Student: How does a nanobody grip a surface where greasy side chains lie among aspartates and exposed backbone, so that covering the one risks taking water from the others? That is the problem on ferrous iron transport protein A from Eubacteriales.

Target: MPLTMVNEGMQVVLLKINEEKKLKKRLQDLGLFDGVKFDVISNDMRGPFIINVMGSKLVLDRGTAQKIIVREAR

Starting nanobody, numbered sequentially: EVQLVESGGGLVQAGGSLRLSCAASGRTGSIYIMGWFRQAPGKERTFVARITVSSGSTYYADSVKGRFTISRDNAKNTVYLQMNSLKPEDTAIYYCAAQGRTERGEMTLYWGQGTQVTVSS

Predicted starting complex, target first:
């Protein structure tokens, strides 16, 4: 499911990034590789989309988050 | 598959410096990220710093920004944590961590055994 549909407080596993090589490369530089577990910290409809990847908080725009396909870890 | 060995811990006075090293061995070509976490007595293990292998991009916990620097020697598969302006609050066991793929392609997180850092006032 798209990352934007995950409630805050949930842990997810990255399945794929539905976008061009440049965006995928940029997200991988942030630590977002296929199979990586991360936490959704904030999912405010009008505020920032915030995740925690290996201990660092990352701010994503919602358009980018919508292109990240995940499954719930638990 | 991947083994991580930390070194460089010890006792240092507040305001002092230490450099930690973490040598990776085994299937090191499967490593995407290396980093440092720390655990103070009675506390949970917390993030300190990480470096993305492919780009060299670095990320730090707010509590260490400007004082700690993570770096990597690609040729030796070794990461370093330069710790300057040390405070008693930095006292912890420091763990090296690596995120990479197993032989079966599953993403996993590898941990070292830890090295003690003690900062006296």
């Amino acid at each position: 499911m798209p990352l934007t549909m995950v409630n805050e407080g949930m842990q997810v596993v990255l399945l794929k990034i539905n976008e061009e090589k440049k965006l995928k490369k940029r997200l991988q530089d942030l630590g977002l590789f296929d199979g990586v577990k991360f936490d959704v910290i904030s999912n405010d409809m009008r505020g920032p989309f915030i995740i925690n990847v290996m201990g660092s908080k990352l701010v994503l725009d919602r358009g980018t988050a919508q292109k990240i396909i995940v499954r719930e870890a638990r | 598959e991947v083994q991580l060995v930390e070194s460089g811990g010890g006792l240092v006075q507040a305001g002092g410096s230490l450099r930690l090293s973490c040598a990776a061995s085994g299937r090191t070509g499967s490593i995407y990220i290396m980093g440092w976490f720390r655990q103070a007595p009675g506390k949970e293990r917390t993030f300190v710093a990480r470096i993305t292998v492919s780009s060299g991009s670095t990320y730090y916990a707010d509590s260490v920004k400007g004082r700690f620097t993570i770096s990597r020697d690609n040729a030796k598969n070794t990461v370093y944590l330069q710790m300057n302006s040390l405070k008693p609050e930095d006292t912890a066991i420091y763990y090296c961590a690596a995120q990479g793929r197993t032989e079966r392609g599953e993403m996993t997180l590898y941990w070292g055994q830890g090295t003690q850092v003690t900062v006296s006032s």

Tutor: Every structure and binding outcome here comes from prediction, and none from measurement. Each mutant is compared with the baseline, the best design up to that point. Mutations are always in the nanobody.

Student: In CDR1, Y32 rests on target F33, and in CDR3, Q99 lies against target V36. Is Y32→L + Q99→A predicted to bind worse than the starting design?

Tutor: Yes, worse. L32 still meets target F33, while A99 touches target M54 instead of V36. Shortening the glutamine may cost useful contact, but the two mutations aren't separated.

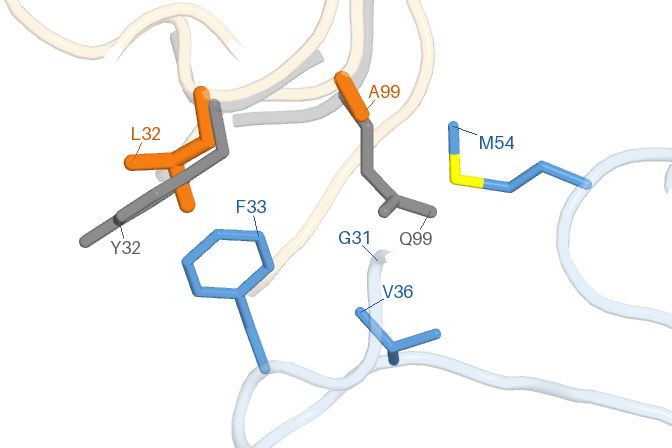
Y32→L + Q99→A near target F33, V36 and M54, with old side chains gray, new ones orange and target residues blue. These views use one predicted model apiece and draw its polar contacts as dashes; a bond that most other predictions lack is treated as absent in the text.

Student: In CDR2, R50 hydrogen-bonds to the target's L30 backbone and S56 and leans on its M54, while S55 touches target D29. Predict the effect of R50→Y + S55→R on complex formation.

Tutor: It is predicted to be strongly disfavoured, and no reliable arrangement emerges. Tyrosine probably cannot reproduce arginine's spread of hydrogen bonds, though the bulk added at 55 could also matter.

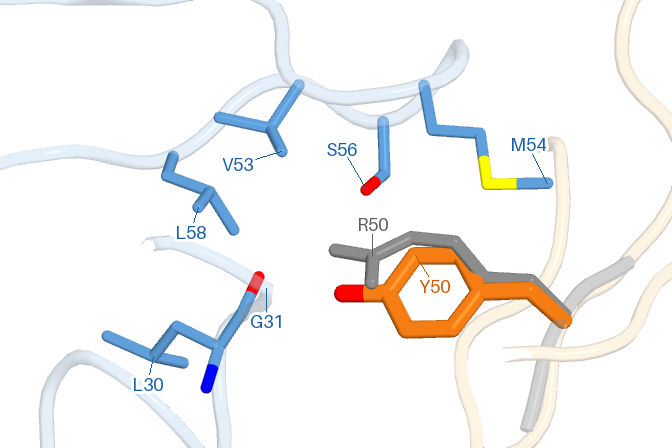
R50→Y overlaid on the baseline pose, near target L30, M54 and S56.

Student: Y59 in CDR2 bonds to the target's D29 backbone and covers its L30 and L58. R101 in CDR3 bonds to the target's D34 backbone. How does Y59→N + R101→Y compare in predicted affinity?

Tutor: It falls far short of the baseline, with no trustworthy placement. Two hydrogen-bonding side chains are replaced at once, so either could be responsible.

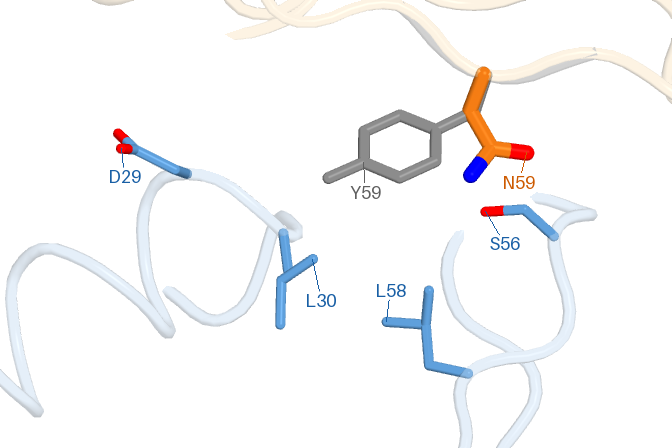
Y59→N overlaid on the baseline pose, near target D29, L30 and L58.

Student: Y32→M + Y59→S replaces the ring on target F33 and the ring on target L30 and L58. Does it gain or lose predicted affinity?

Tutor: It loses a great deal, and its position on the target is uncertain. A small polar serine may suit those leucines poorly, though the methionine could share the blame.

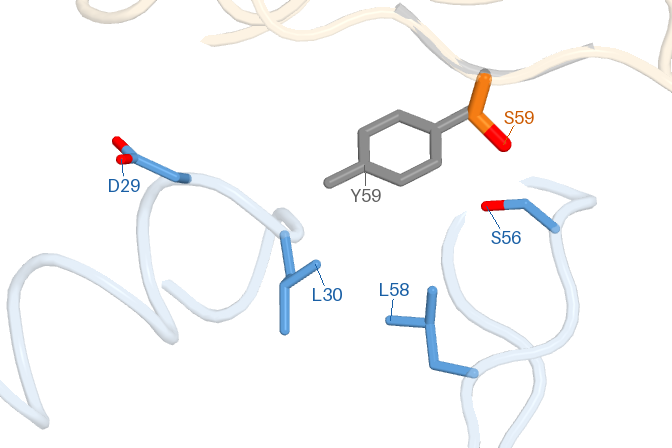
Y59→S overlaid on the baseline pose, near target D29, L30 and L58.

Student: Is Y32→L + Y59→V, replacing the same two rings, predicted to bind worse?

Tutor: No, better, and it becomes the baseline. L32 keeps target F33, while V59 only grazes target S56. The nanobody's S57 now lies against target D29, its S55 no longer nestles against that residue, and its Q99 leaves target V36. So neither tyrosine is indispensable. CDR2 may settle differently around valine, but the contacts don't clearly explain the gain.

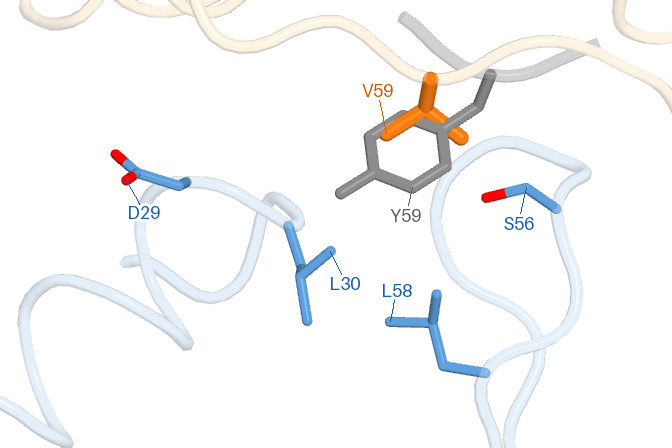
Y59→V near target D29, L30, S56 and L58.

Student: In CDR3, G105 has no lasting contact, and M107 covers target G35 and V36. What does G105→L + M107→L do to complex formation?

Tutor: It is predicted to be disfavoured. L105 finds no consistent partner, L107 covers the same residues as the methionine, and I33 in CDR1 loses target G31. Perhaps the pair shifts the fit at a distance.

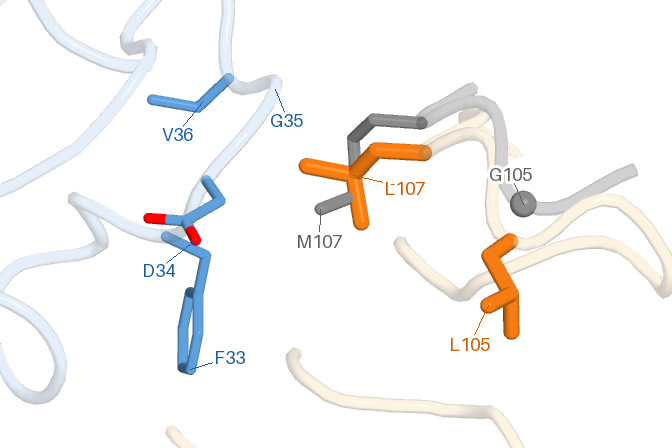
G105→L + M107→L near target D34, G35 and V36.

Student: T52 in CDR2 bonds to the target's D29 backbone and touches its D29 and F33. How does predicted affinity compare for T52→V + M107→L, which again changes the residue over target G35 and V36?

Tutor: It falls well below the baseline. Both new side chains keep their neighbours, but the hydrogen bond goes, and R50 slips off target M54. Valine has threonine's shape with a methyl in place of the hydroxyl, so it probably leaves a backbone group unpaired.

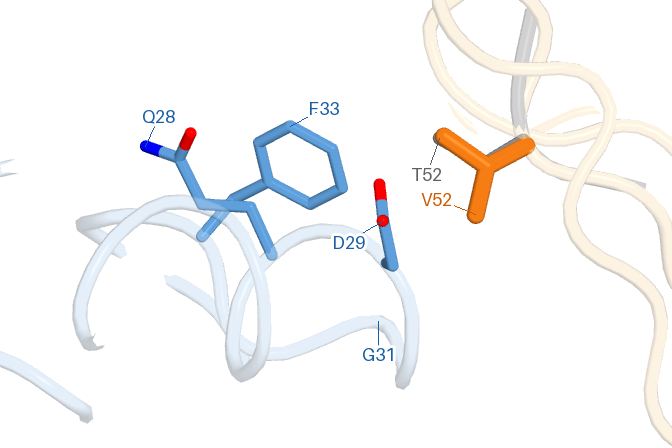
T52→V near target D29, G31 and F33.

Student: R50 holds target L30, M54 and S56, and V59 brushes that same S56. Does R50→G + V59→P gain or lose predicted affinity?

Tutor: It loses heavily, and no dependable complex forms in the model. Glycine removes the arginine's whole side chain, and proline may distort the nanobody's backbone as well.

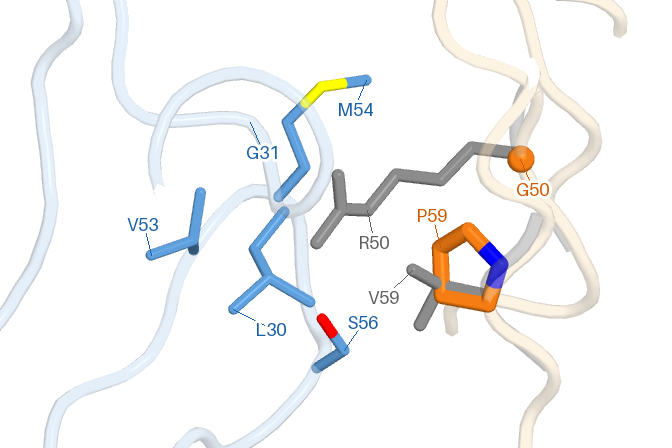
R50→G + V59→P overlaid on the baseline pose, near target L30, M54 and S56.

Student: R50→I + S55→Q replaces that arginine and a serine that now hydrogen-bonds to target D29. Is it predicted to bind worse?

Tutor: Yes, far worse, with the docking unresolved. Isoleucine is greasy enough for target M54 but has no side-chain donors for the target's L30 backbone or S56. Every replacement of R50 has fared this way, which suggests it is an anchor, although each came with another mutation.

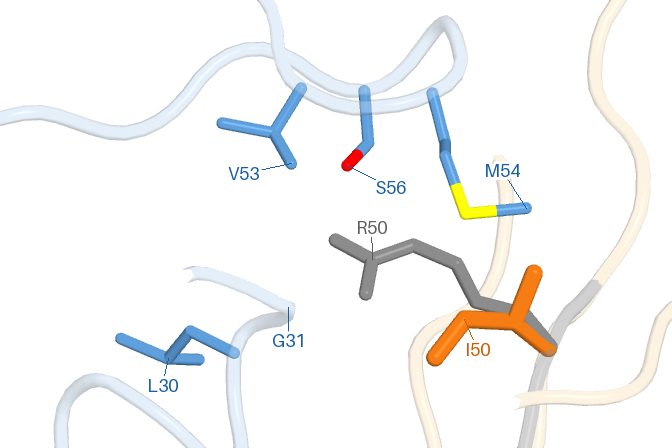
R50→I overlaid on the baseline pose, near target L30, M54 and S56.

Student: Neither T102 nor G105 in CDR3 contacts the target consistently. Predict the effect of T102→V + G105→L on complex formation.

Tutor: It is predicted to be favoured, and both mutations join the baseline. L105 reaches target L15, and M107 gains a backbone-to-backbone hydrogen bond with target G35. V102 still makes no lasting contact. The leucine pairing plausibly extends the hydrophobic interface, but G105→L found no partner alongside M107→L, so the rest of the loop seems to matter.

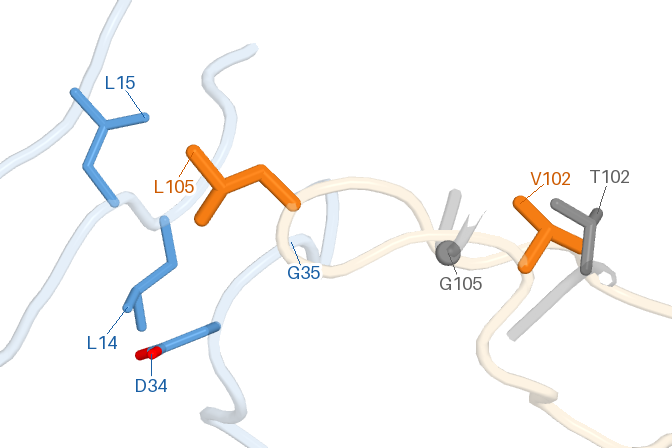
T102→V + G105→L near target L15, D34 and G35, with the previous nanobody overlaid on the mutant's pose.

Student: T52 still bonds to the target's D29 backbone, and L109 in CDR3 skims target M54. How does T52→V + L109→Q compare in predicted affinity?

Tutor: It trails the baseline by a wide margin. Q109 skims target M54 as before, and V52 touches target D29 and F33 without the hydrogen bond. Two large losses with different companion mutations point toward the threonine hydroxyl.

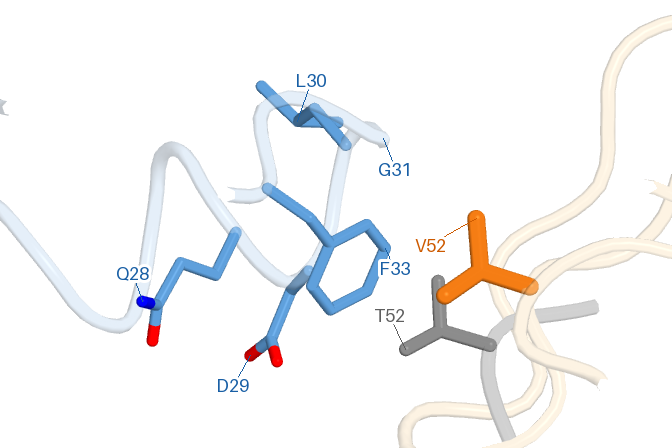
T52→V near target D29, L30 and F33.

Student: S57 lies against target D29, and R101 bonds to the target's D34 backbone. Does S57→G + R101→G gain or lose predicted affinity?

Tutor: It loses a lot, and the model cannot place it with confidence. Both side chains vanish, and two glycines may loosen the loops too.

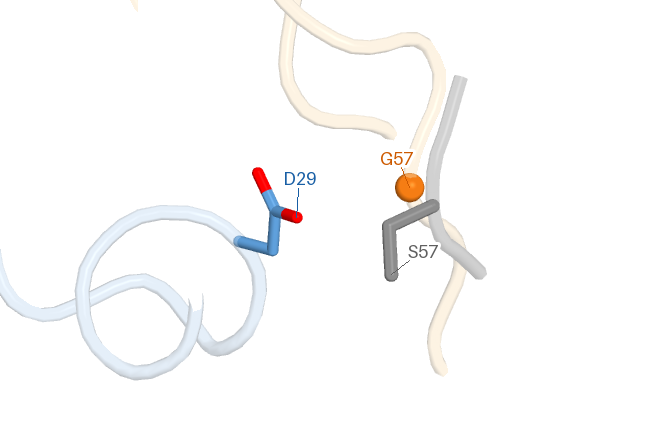
S57→G beside target D29.

Student: The nanobody's I33 spans target G31, F33 and M54, and L105 meets target L15. Is I33→T + L105→I predicted to bind worse?

Tutor: Yes, much worse. T33 retains only target M54. I105 merely brushes target V13, L15 and G35, and M107 loses its backbone bond to that glycine. Threonine probably covers too little hydrophobic surface, and isoleucine, branching nearer the backbone, may fit less well than leucine.

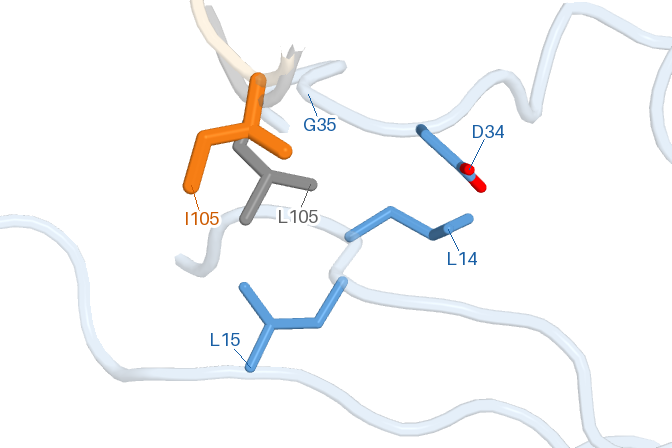
L105→I near target L15, D34 and G35.

Student: S55 hydrogen-bonds to target D29, while V59 lightly touches target L30 and S56. What does S55→Y + V59→T do to complex formation?

Tutor: It is predicted to be strongly disfavoured. Y55 bonds to target K25 and lies against it and D29, and T59 grazes target S56. However, T52 loses both its bond to the target's D29 backbone and its contact with target F33, and R50 leaves target M54. The ring may win its new bond by displacing the rest of CDR2.

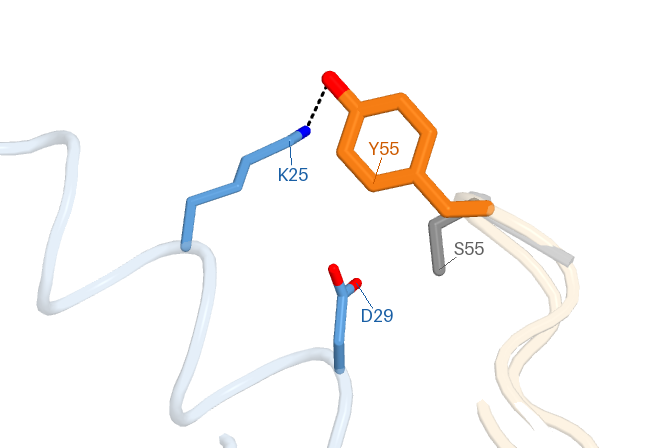
S55→Y beside target K25 and D29.

Student: L32 rests on target F33, and R101 reaches the target's D34 backbone. How does L32→S + R101→L compare in predicted affinity?

Tutor: It falls far short, with no convincing bound arrangement. Serine offers the phenylalanine little, and leucine's side chain cannot hydrogen-bond. Tyrosine, glycine and leucine at 101 have all accompanied large losses, so arginine probably matters, though it never changes alone.

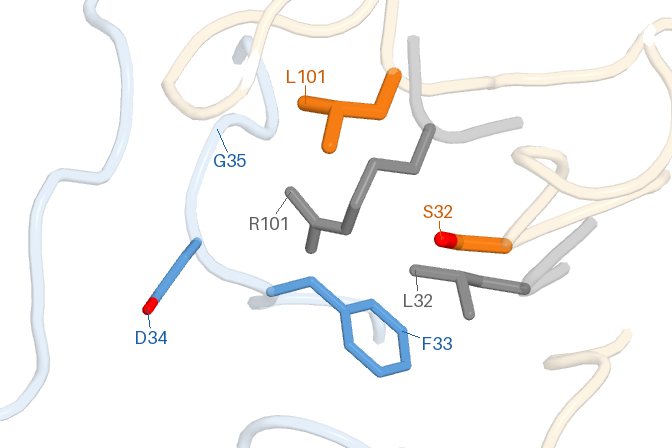
L32→S + R101→L near target F33, D34 and G35.

Student: The nanobody's V53 in CDR2 has no lasting contact, while M107 covers target G35 and V36 and bonds to the glycine through its backbone. Does V53→L + M107→L gain or lose predicted affinity?

Tutor: It gains, and both mutations are kept. L53 stays clear of the target, and L107 covers G35 and V36 there without the backbone bond. T52 lies less closely against target D29 but keeps its hydrogen bond. These contacts don't explain the improvement, and since M107→L also appears in two losing mutants, its effect may depend on its company.

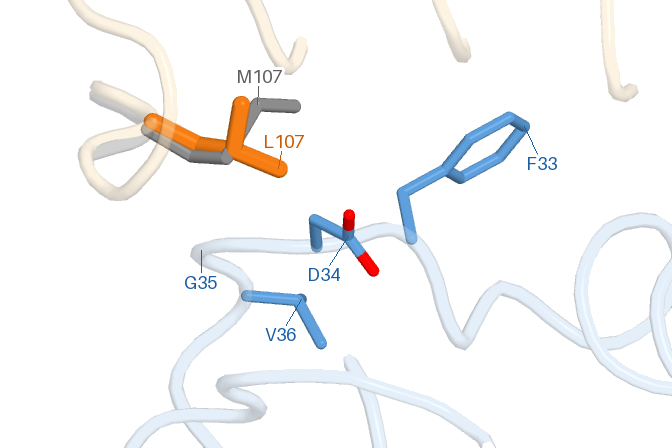
M107→L near target D34, G35 and V36.

Student: Which design is best overall?

Tutor: That last one, carrying Y32→L + V53→L + Y59→V + T102→V + G105→L + M107→L. It is predicted to bind far better than the start, with a confidently modelled interface.

Final nanobody: EVQLVESGGGLVQAGGSLRLSCAASGRTGSILIMGWFRQAPGKERTFVARITLSSGSTVYADSVKGRFTISRDNAKNTVYLQMNSLKPEDTAIYYCAAQGRVERLELTLYWGQGTQVTVSS

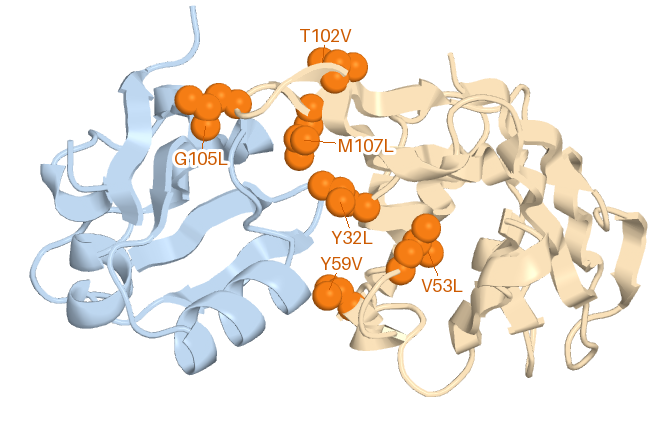
The final complex, with the target pale blue, the nanobody pale orange and side chains that differ from the start as orange spheres.

Student: What does this target want from a binder?

Tutor: The predictions favour side chains that hydrogen-bond to its backbone: R50 to target L30, T52 to target D29 and R101 to target D34. R50 also bonds to target S56, and small serines at 55 and 57 suit target D29.

Around these they favour hydrophobic cover: L32 and I33 over target F33, L105 on target L15, and leucine or methionine at 107 over target G35 and V36. Framework F37 joins I33, R50 and Q99 around target M54, and framework F47 covers target G55 and S56. Valine serves at 59 despite touching little.

With the caution that mutations came in pairs, the predictions argue against replacing either arginine, removing the hydroxyl at 52, enlarging 55, or putting small polar residues at 32, 33 or 59.